User: The target is the HNH domain-containing protein from an unclassified Paenibacillus. The two starting sequences are below.
Target: MQKKKKKEVSELKKGFLKHHKKNKTRSQRAEFPLSVVAELIKESGGLCQVCHVSRGTQTHHIMPRSRSGRGVKENGLRVCNYCHNMIHEKNSILNKYIDLQREKYGDNFWYDELDRIQYKEEA
Starting binder: SIEELVAKLSPEQRRRALEDAIRRMEAKGDEPPTDEEIALLAALGAHIASPDLSQDVRQRAEDLLWRYVISQQ

A model of the two together, with the target as the first chain:
């Protein structure tokens, strides 16, 4: 039995999307919250996730901001300064990490909650 | 609980509380943050999305988080 009504789901989705649009710009959706950075630092043991030797000092977007990469844990890579520069200079390294993350978390690993509502709505 | 206290603060109060917490932890020198101090940073940081943090404050908070993580190894 039953069944949830399309009308109810649509109204809930509208309220949720309105709230998120009012509160976040495109740039804000790309920023990593401190709580996410804390998780990434813990998971990496404080090290760069590329070289595994130097301290991770920043969080790199695996799917770039220019391609709507969001500030979600699954899209973050803790890196040292050297590896950050290396990734920026070489598309093959970036593509390696995109492929690894896609295998680990799925095809749309960089999506935030708004993306998932917008692109996965079911009638 | 820390989450309940943080939820009662205004956005400006959360930002100031975060900056104050960072300064208190930095005042301890090389002593790593405690579990409670990190829980506070995480709770405040969850309610102060990146748009409201200066890069200086963010970097200082990340350094404290890093110090905590290495102290647990």
């Amino acid at each position: 039995m039953q069944k949830k009504k399309k009308k109810e789901v649509s109204e809930l989705k509208k309220g949720f999307l309105k709230h998120h649009k009012k509160n976040k710009t495109r740039s804000q959706r790309a920023e990593f919250p401190l709580s996410v950075v804390a998780e990434l630092i813990k998971e990496s043991g404080g090290l760069c996730q590329v070289c595994h030797v130097s301290r991770g000092t920043q969080t790199h977007h695996i799917m770039p901001r220019s391609r709507s990469g969001r500030g979600v844990k699954e899209n973050g890579l803790r890196v040292c300064n050297y590896c950050h520069n290396m990734i920026h200079e070489k598309n093959s390294i970036l593509n390696k990490y995109i492929d690894l993350q896609r295998e680990k978390y799925g095809d749309n690993f960089w999506y935030d909650e708004l993306d998932r509502i917008q692109y996965k709505e079911e009638a | 609980s820390i989450e309940e206290l943080v939820a009662k603060l205004s956005p400006e109060q959360r930002r100031r509380a975060l900056e104050d917490a960072i300064r208190r932890m930095e005042a301890k020198g090389d002593e790593p943050p405690t579990d409670e101090e990190i829980a506070l940073l995480a709770a405040l940081g969850a309610h102060i999305a990146s748009p409201d943090l200066s890069q200086d404050v963010r970097q200082r908070a990340e350094d404290l988080l890093w110090r905590y993580v290495i102290s647990q190894q």
Both the structures and the effects on binding discussed here are computed estimates, and no experiment has tested them. The first variant carries two substitutions in the binder, L18D in helix 2 and S50V in a loop. What do they do?

Advisor: Together they are computed to be unfavorable, so the starting design stands. In it, the binder's L18 rests against the target's L34, and S50 sits against the target's E31. The variant has no reliable modeled pose, so its new contacts can't be read. L18D probably hurts by placing a charge beside a greasy leucine, but the pair doesn't separate the two effects.

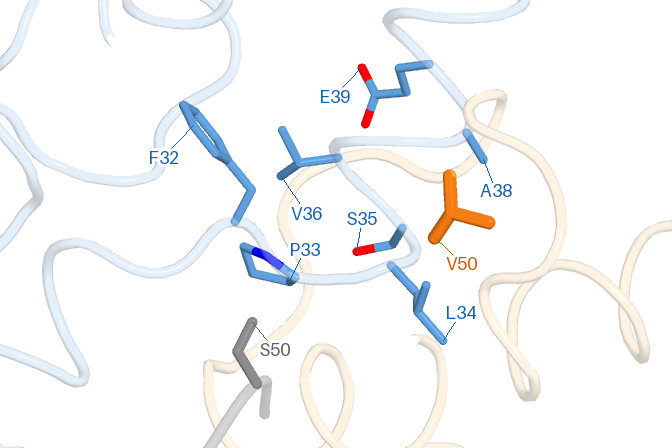
The binder's S50V, with the old side chain in gray, the new one in orange and target residues including F32 and L34 in blue, laid onto the earlier design's pose. Here and below, any dashes link polar atoms that lie close in one sampled model; the discussion ignores those that don't recur across predictions.

User: Next is W66E, in helix 4 of the starting design. How does that fare?

Advisor: This single substitution is also computed to be unfavorable, and W66 stays. The tryptophan lies against the target's G46 and R55, and its side chain hydrogen-bonds to the backbone of G46. Glutamate's pose is too uncertain to interpret. Its charge might suit R55, but it has no broad aromatic surface, which is a likely reason for the loss.

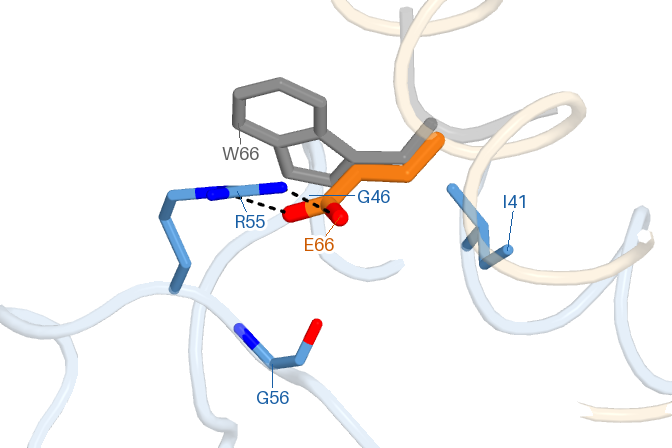
W66E on the binder, beside the target's G46 and R55.

User: What about A46K in helix 3 together with E62Q in helix 4?

Advisor: The pair is computed to be strongly unfavorable, and neither substitution is kept. A46 only grazes the target's S35, whereas E62 packs against V37 and forms a salt bridge with the target's R78. Glutamine is close to glutamate in size but uncharged, so it can't keep that salt bridge. That may explain much of the loss, though A46K could contribute, and the variant's own contacts are unresolved.

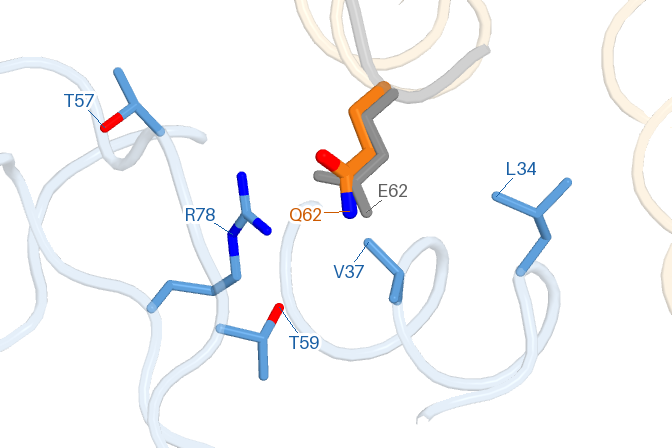
E62Q on the binder, laid onto the earlier design's pose near the target's V37 and R78.

User: E62R changes the same glutamate alone. What happens?

Advisor: Again the prediction is strongly unfavorable, this time with one substitution responsible. The best design so far is still the starting one. E62 pairs with the target's R78, and arginine would set positive charge against positive charge, so repulsion is the natural inference. No trustworthy pose shows where R62 goes.

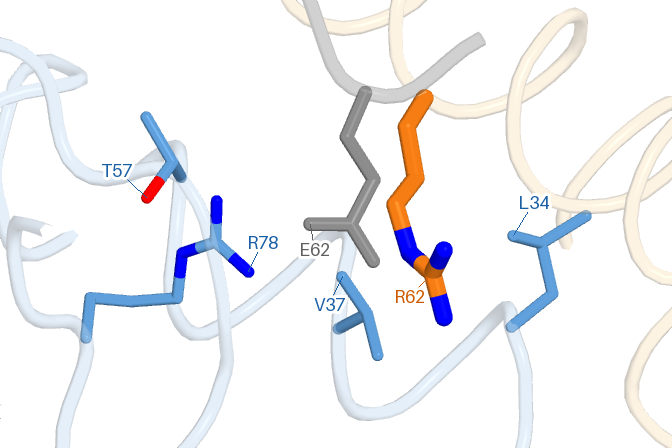
E62R on the binder, near the target's V37 and R78.

User: Now K8R in helix 1 and R15K in helix 2. Do they matter?

Advisor: They are computed to be neutral, with no clear change either way, and they are not carried forward. Neither K8 nor R15 has a steady contact with the target, and neither replacement gains one. Both swaps also preserve positive charge, so a flat result is unsurprising.

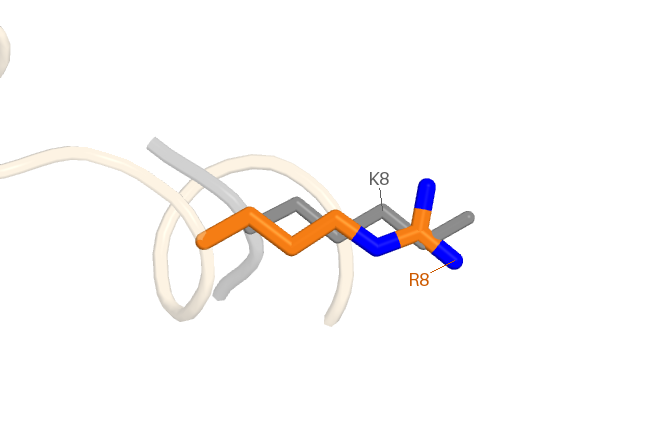
K8R on the binder, with no target residue close enough to be drawn.

User: The next variant has G45A in helix 3 and I70R in helix 4. What is the effect?

Advisor: The two substitutions are computed to be favorable as a pair, and both enter the best design so far. G45 hardly reaches the target's L34, while A45 packs against it. I70 has no steady contact, but R70's side chain hydrogen-bonds to the backbone of the target's G45. The binder's Q73 loses its own hydrogen bond to that backbone. A little added nonpolar surface and a new polar contact plausibly outweigh that loss, but the shares are unknown.

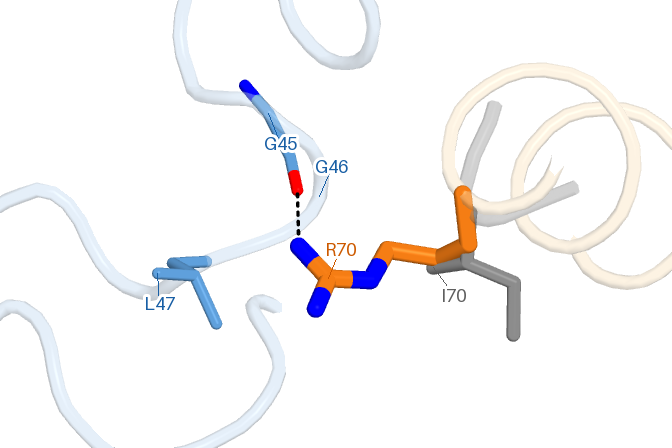
I70R on the binder, near the target's G45, G46 and L47.

User: With A45 and R70 in place, what does R58F do in helix 4?

Advisor: R58F is computed to be strongly unfavorable, so R58 remains. Its side chain hydrogen-bonds to the backbone of the target's F32. Phenylalanine has no polar group to replace that bond, which probably accounts for some of the damage. The variant's pose is not dependable enough to show other changes.

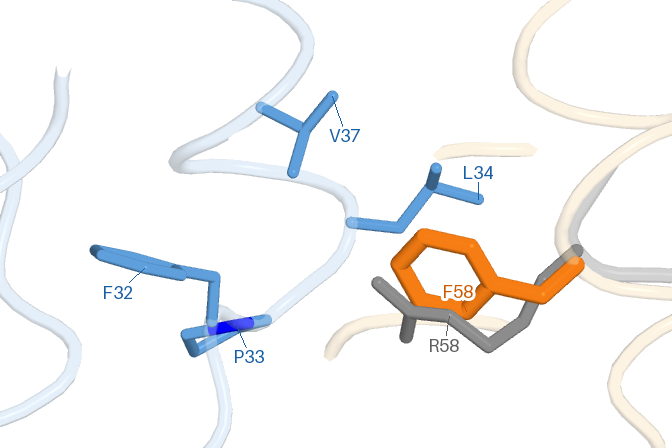
R58F on the binder, near the target's F32, L34 and V37.

User: A61L and W66Y, both in helix 4, come next. Does the pair help?

Advisor: It is computed to be unfavorable, and the best design so far is unchanged. L61 still packs against the target's L34, as A61 does. Y66 stays against G46 and R55 but loses W66's hydrogen bond to the backbone of G46. That lost bond is a plausible cause, although the larger L61 may also be a poor fit.

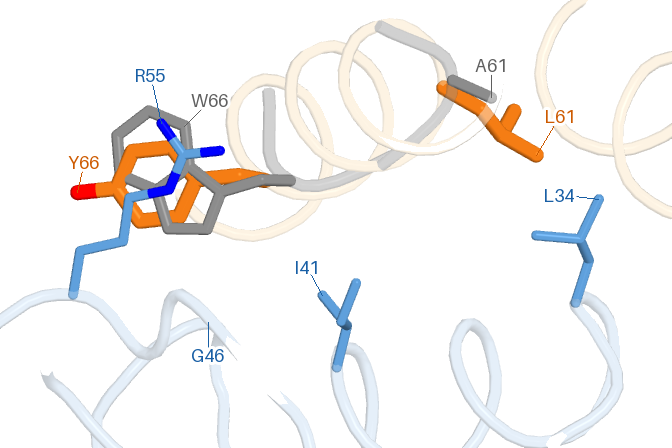
W66Y and A61L on the binder, near the target's L34, G46 and R55.

User: E62R returns, now alongside A45 and R70. Is the answer different?

Advisor: No, the substitution is still computed to be strongly unfavorable, and E62 is retained. The glutamate again packs against the target's V37 and pairs with R78. The changed surroundings don't rescue arginine, which fits the idea of a charge clash with R78, though once more the model gives no firm pose.

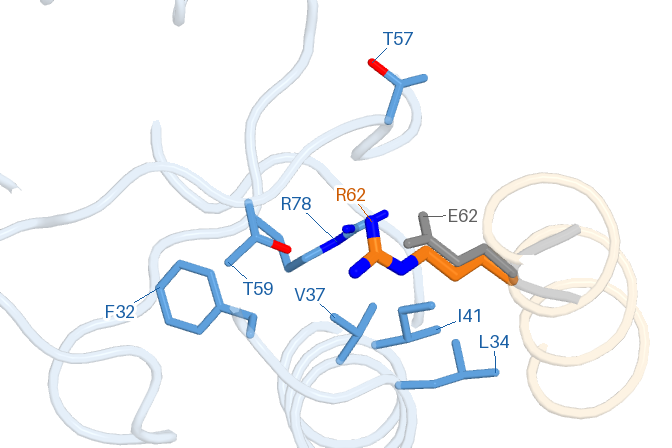
E62R on the binder, laid onto the earlier design's pose near the target's V37 and R78.

User: Would a greasy side chain do better there, as in E62I?

Advisor: E62I, too, is computed to be strongly unfavorable, and it is dropped. Isoleucine could in principle suit the target's V37, but it can't form a salt bridge with R78. The loss of negative charge is the simplest inference, and it fits Q, R and I alike. The new contacts themselves remain unclear.

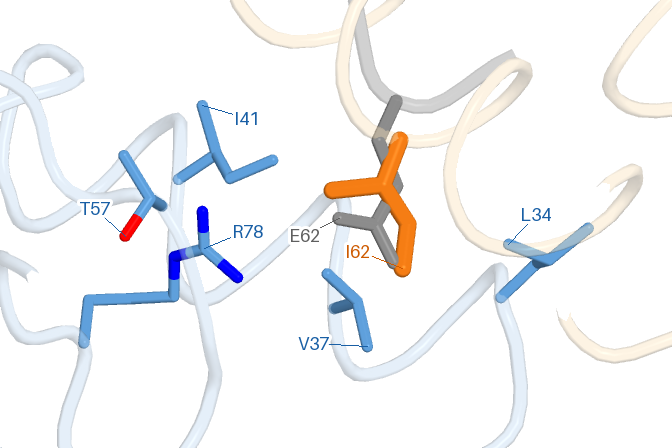
E62I on the binder, near the target's V37, I41 and R78.

User: What about D63E and R70E, both in helix 4?

Advisor: Strongly unfavorable is the computed result, so D63 and R70 both stay. D63 forms a salt bridge with the target's R55, and R70 hydrogen-bonds to the backbone of G45. D63E keeps its charge while R70E reverses it, which makes position 70 the likelier culprit. The pair can't prove that, and the pose is too unsure to help.

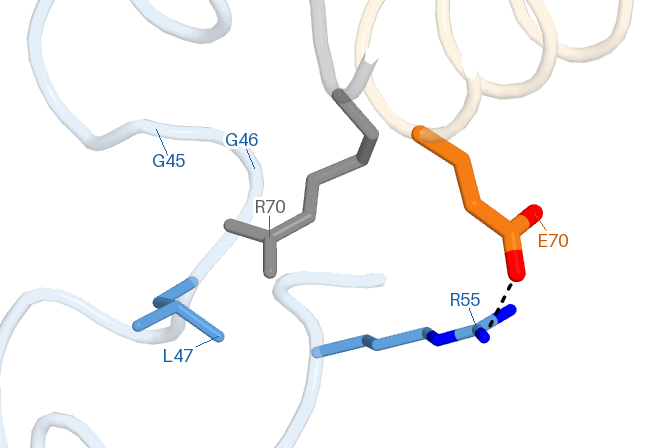
R70E on the binder, near the target's G45, L47 and R55.

User: A42F in helix 3 and L65F in helix 4 each bring in an aromatic ring. How do they do?

Advisor: Together they are computed to be favorable, and both join the best design so far. A42 has no steady contact, whereas F42 packs against the target's S35, A38 and E39. L65 rests on A38, and F65 covers A38, I41 and K42. The larger rings likely bury more nonpolar surface, but the gain can't be divided between them.

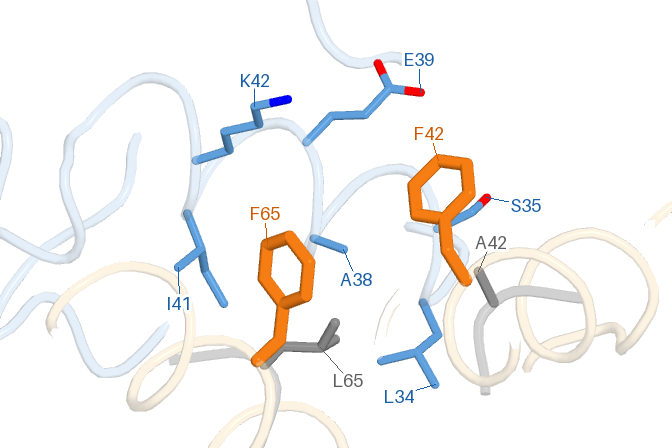
L65F and A42F on the binder, near the target's A38, E39 and I41.

User: Then R58Y and F65W, both in helix 4?

Advisor: This variant is computed to be strongly unfavorable, and neither substitution is adopted. R58 holds the backbone of the target's F32, while F65 packs on A38, I41 and K42. Tryptophan is bulkier than phenylalanine and may not fit, but R58Y could equally be to blame. No clear pose settles the matter.

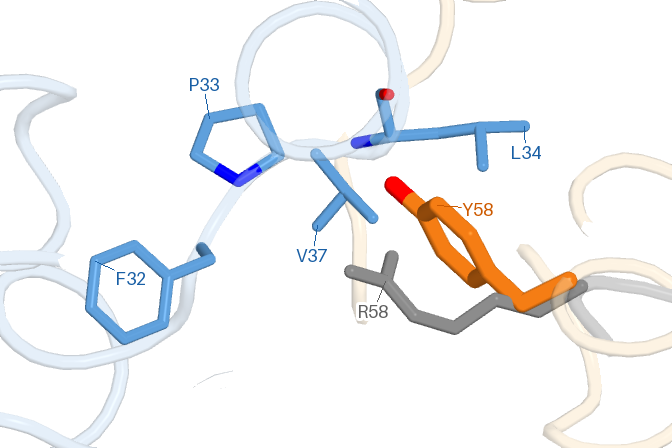
R58Y on the binder, laid onto the earlier design's pose near the target's F32, L34 and V37.

User: R58Y appears again, this time with Q73L in the loop at the binder's end. What now?

Advisor: The outcome is computed to be strongly unfavorable once more, and R58 and Q73 remain. Yet the contacts look good: Y58 keeps a hydrogen bond to the backbone of the target's F32 and adds packing on L34 and V37, while L73 packs on G45, which Q73 only brushes. These contacts don't explain the loss.

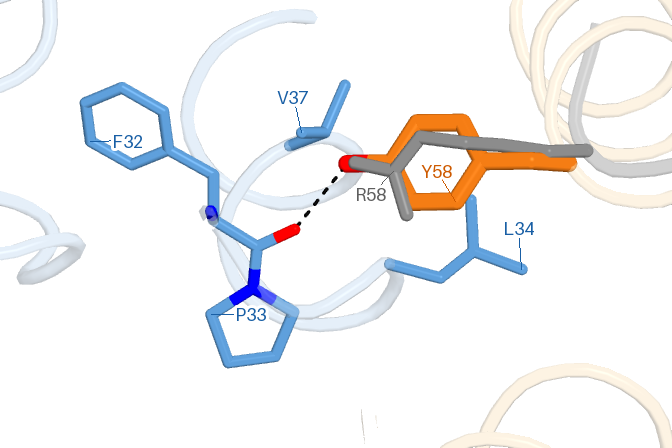
R58Y on the binder, near the target's F32, L34 and V37.

User: F42I and A46E are next, both in helix 3. What do they do?

Advisor: They are computed to be strongly unfavorable as a pair, so F42 and A46 are kept. F42 packs on the target's S35, A38 and E39, and A46 makes only slight contact with S35. Isoleucine is smaller and lacks the ring, which may cost packing. A46E adds a charge whose share is unknown, and the modeled contacts are not reliable.

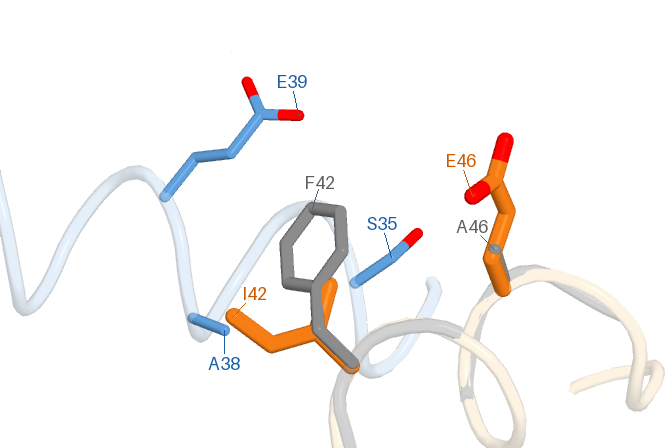
F42I and A46E on the binder, laid onto the earlier design's pose near the target's S35, A38 and E39.

User: V69A trims a side chain in helix 4. Is that a loss?

Advisor: On the contrary, it is computed to be strongly favorable, and A69 becomes part of the best design so far. V69 packs on the target's I41, K42 and G45, while A69 keeps I41 and G45 but gives up K42. R70 gains packing on L47, and E62 no longer shows its salt bridge with R78. A smaller side chain may allow a closer fit, but the contacts alone don't account for so large a gain.

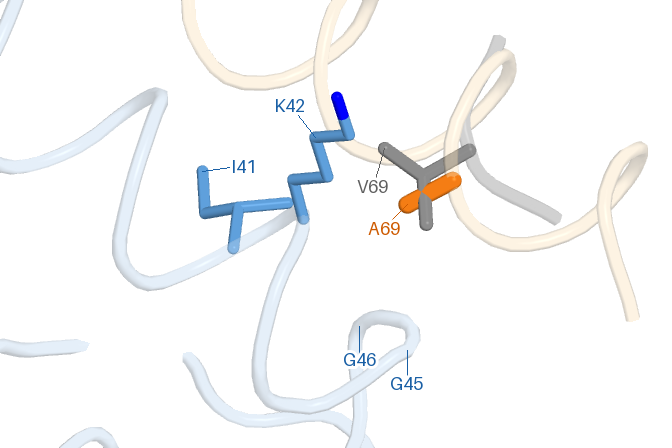
V69A on the binder, near the target's I41, K42 and G45.

User: Starting from that design, what do A61H and F65L do in helix 4?

Advisor: The pair is computed to be strongly unfavorable, and it goes no further. H61 still touches the target's L34, but L65 keeps only A38 and I41, losing F65's contact with L34. R58 also loses its hydrogen bond to F32's backbone and its packing on L34, and F42 lets go of S35. E62 regains its salt bridge with R78 and touches I41, which evidently isn't enough. Less aromatic surface at 65 may contribute, but A61H is not ruled out.

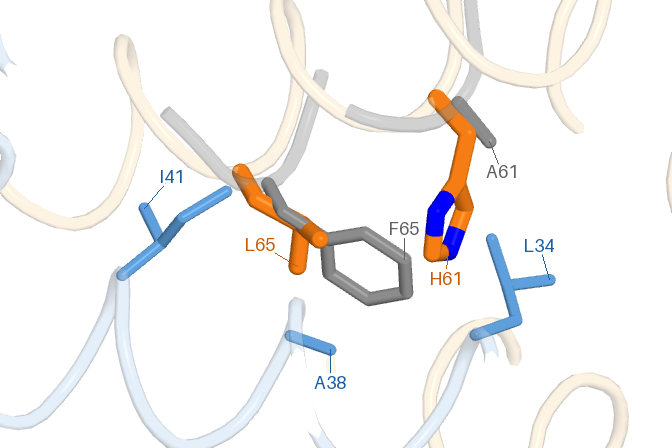
F65L and A61H on the binder, near the target's L34, A38 and I41.

User: And E62Y with R70D, both in helix 4?

Advisor: That combination is likewise computed to be strongly unfavorable, so E62 and R70 stay. E62 now packs on the target's V37, while R70 hydrogen-bonds to G45's backbone and packs on L47. Y62 removes a negative charge and D70 replaces a positive one, so both may hurt. With no dependable pose, their shares stay open.

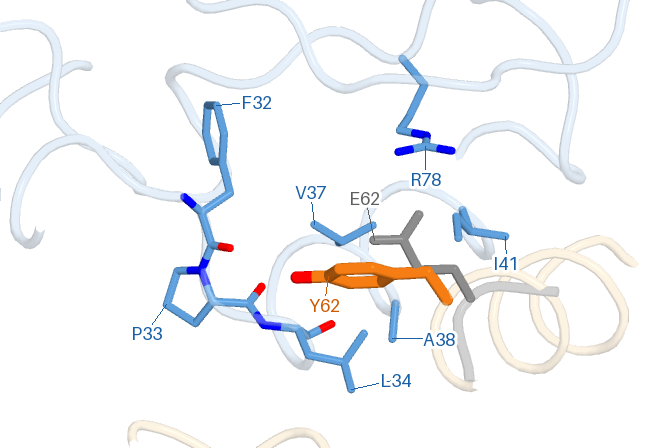
E62Y on the binder, laid onto the earlier design's pose near the target's V37, I41 and R78.

User: Which design is best overall, and what does this target want from a binder?

Advisor: The best is the V69A variant, which also carries A42F, G45A, L65F and I70R. It is predicted to be much stronger than the start.
Best binder: SIEELVAKLSPEQRRRALEDAIRRMEAKGDEPPTDEEIALLFALAAHIASPDLSQDVRQRAEDLFWRYARSQQ

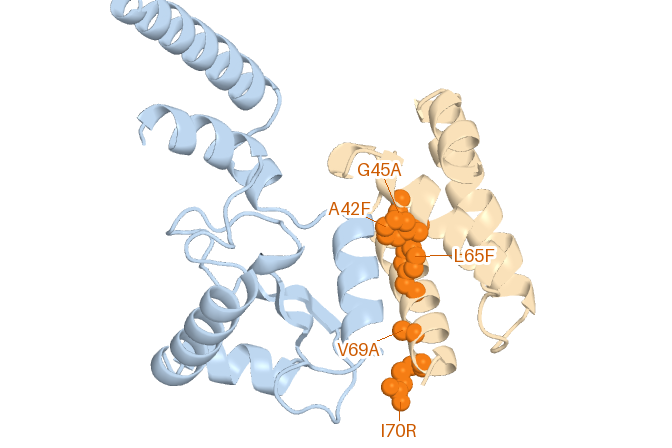
The whole complex, with the target in pale blue, the binder in pale orange and the side chains that differ from the start as orange spheres.

The predictions favor helix 4 as the main contact surface, supported by helix 3. Against the target's greasy patch around L34, A38 and I41, they favor phenylalanine at 42 and 65 and small alanines at 45, 61 and 69. Only V69A is tested alone; the other preferences rest on paired substitutions.

Around that patch, polar and charged side chains matter. E62 is the firmest lesson: R and I fail alone, and Q and Y fail in pairs. Negative charge near the target's R78 is a sensible explanation, although the best design shows no salt bridge there. R58 is favored for its hold on F32's backbone. Phenylalanine fails there alone, and tyrosine fails in pairs even when a similar bond is modeled.

W66 suits G46 and R55, with glutamate failing alone and tyrosine in a pair. R70 suits G45's backbone and L47, and the variants with an acid there do badly, though always with a second substitution. D63 is worth keeping for its salt bridge with R55, but its own importance is not isolated.

The predictions advise against losing the negative charge at 62, replacing R58, or assuming that more contact always helps. Conservative swaps far from the target, such as K8R and R15K, are expected to change little.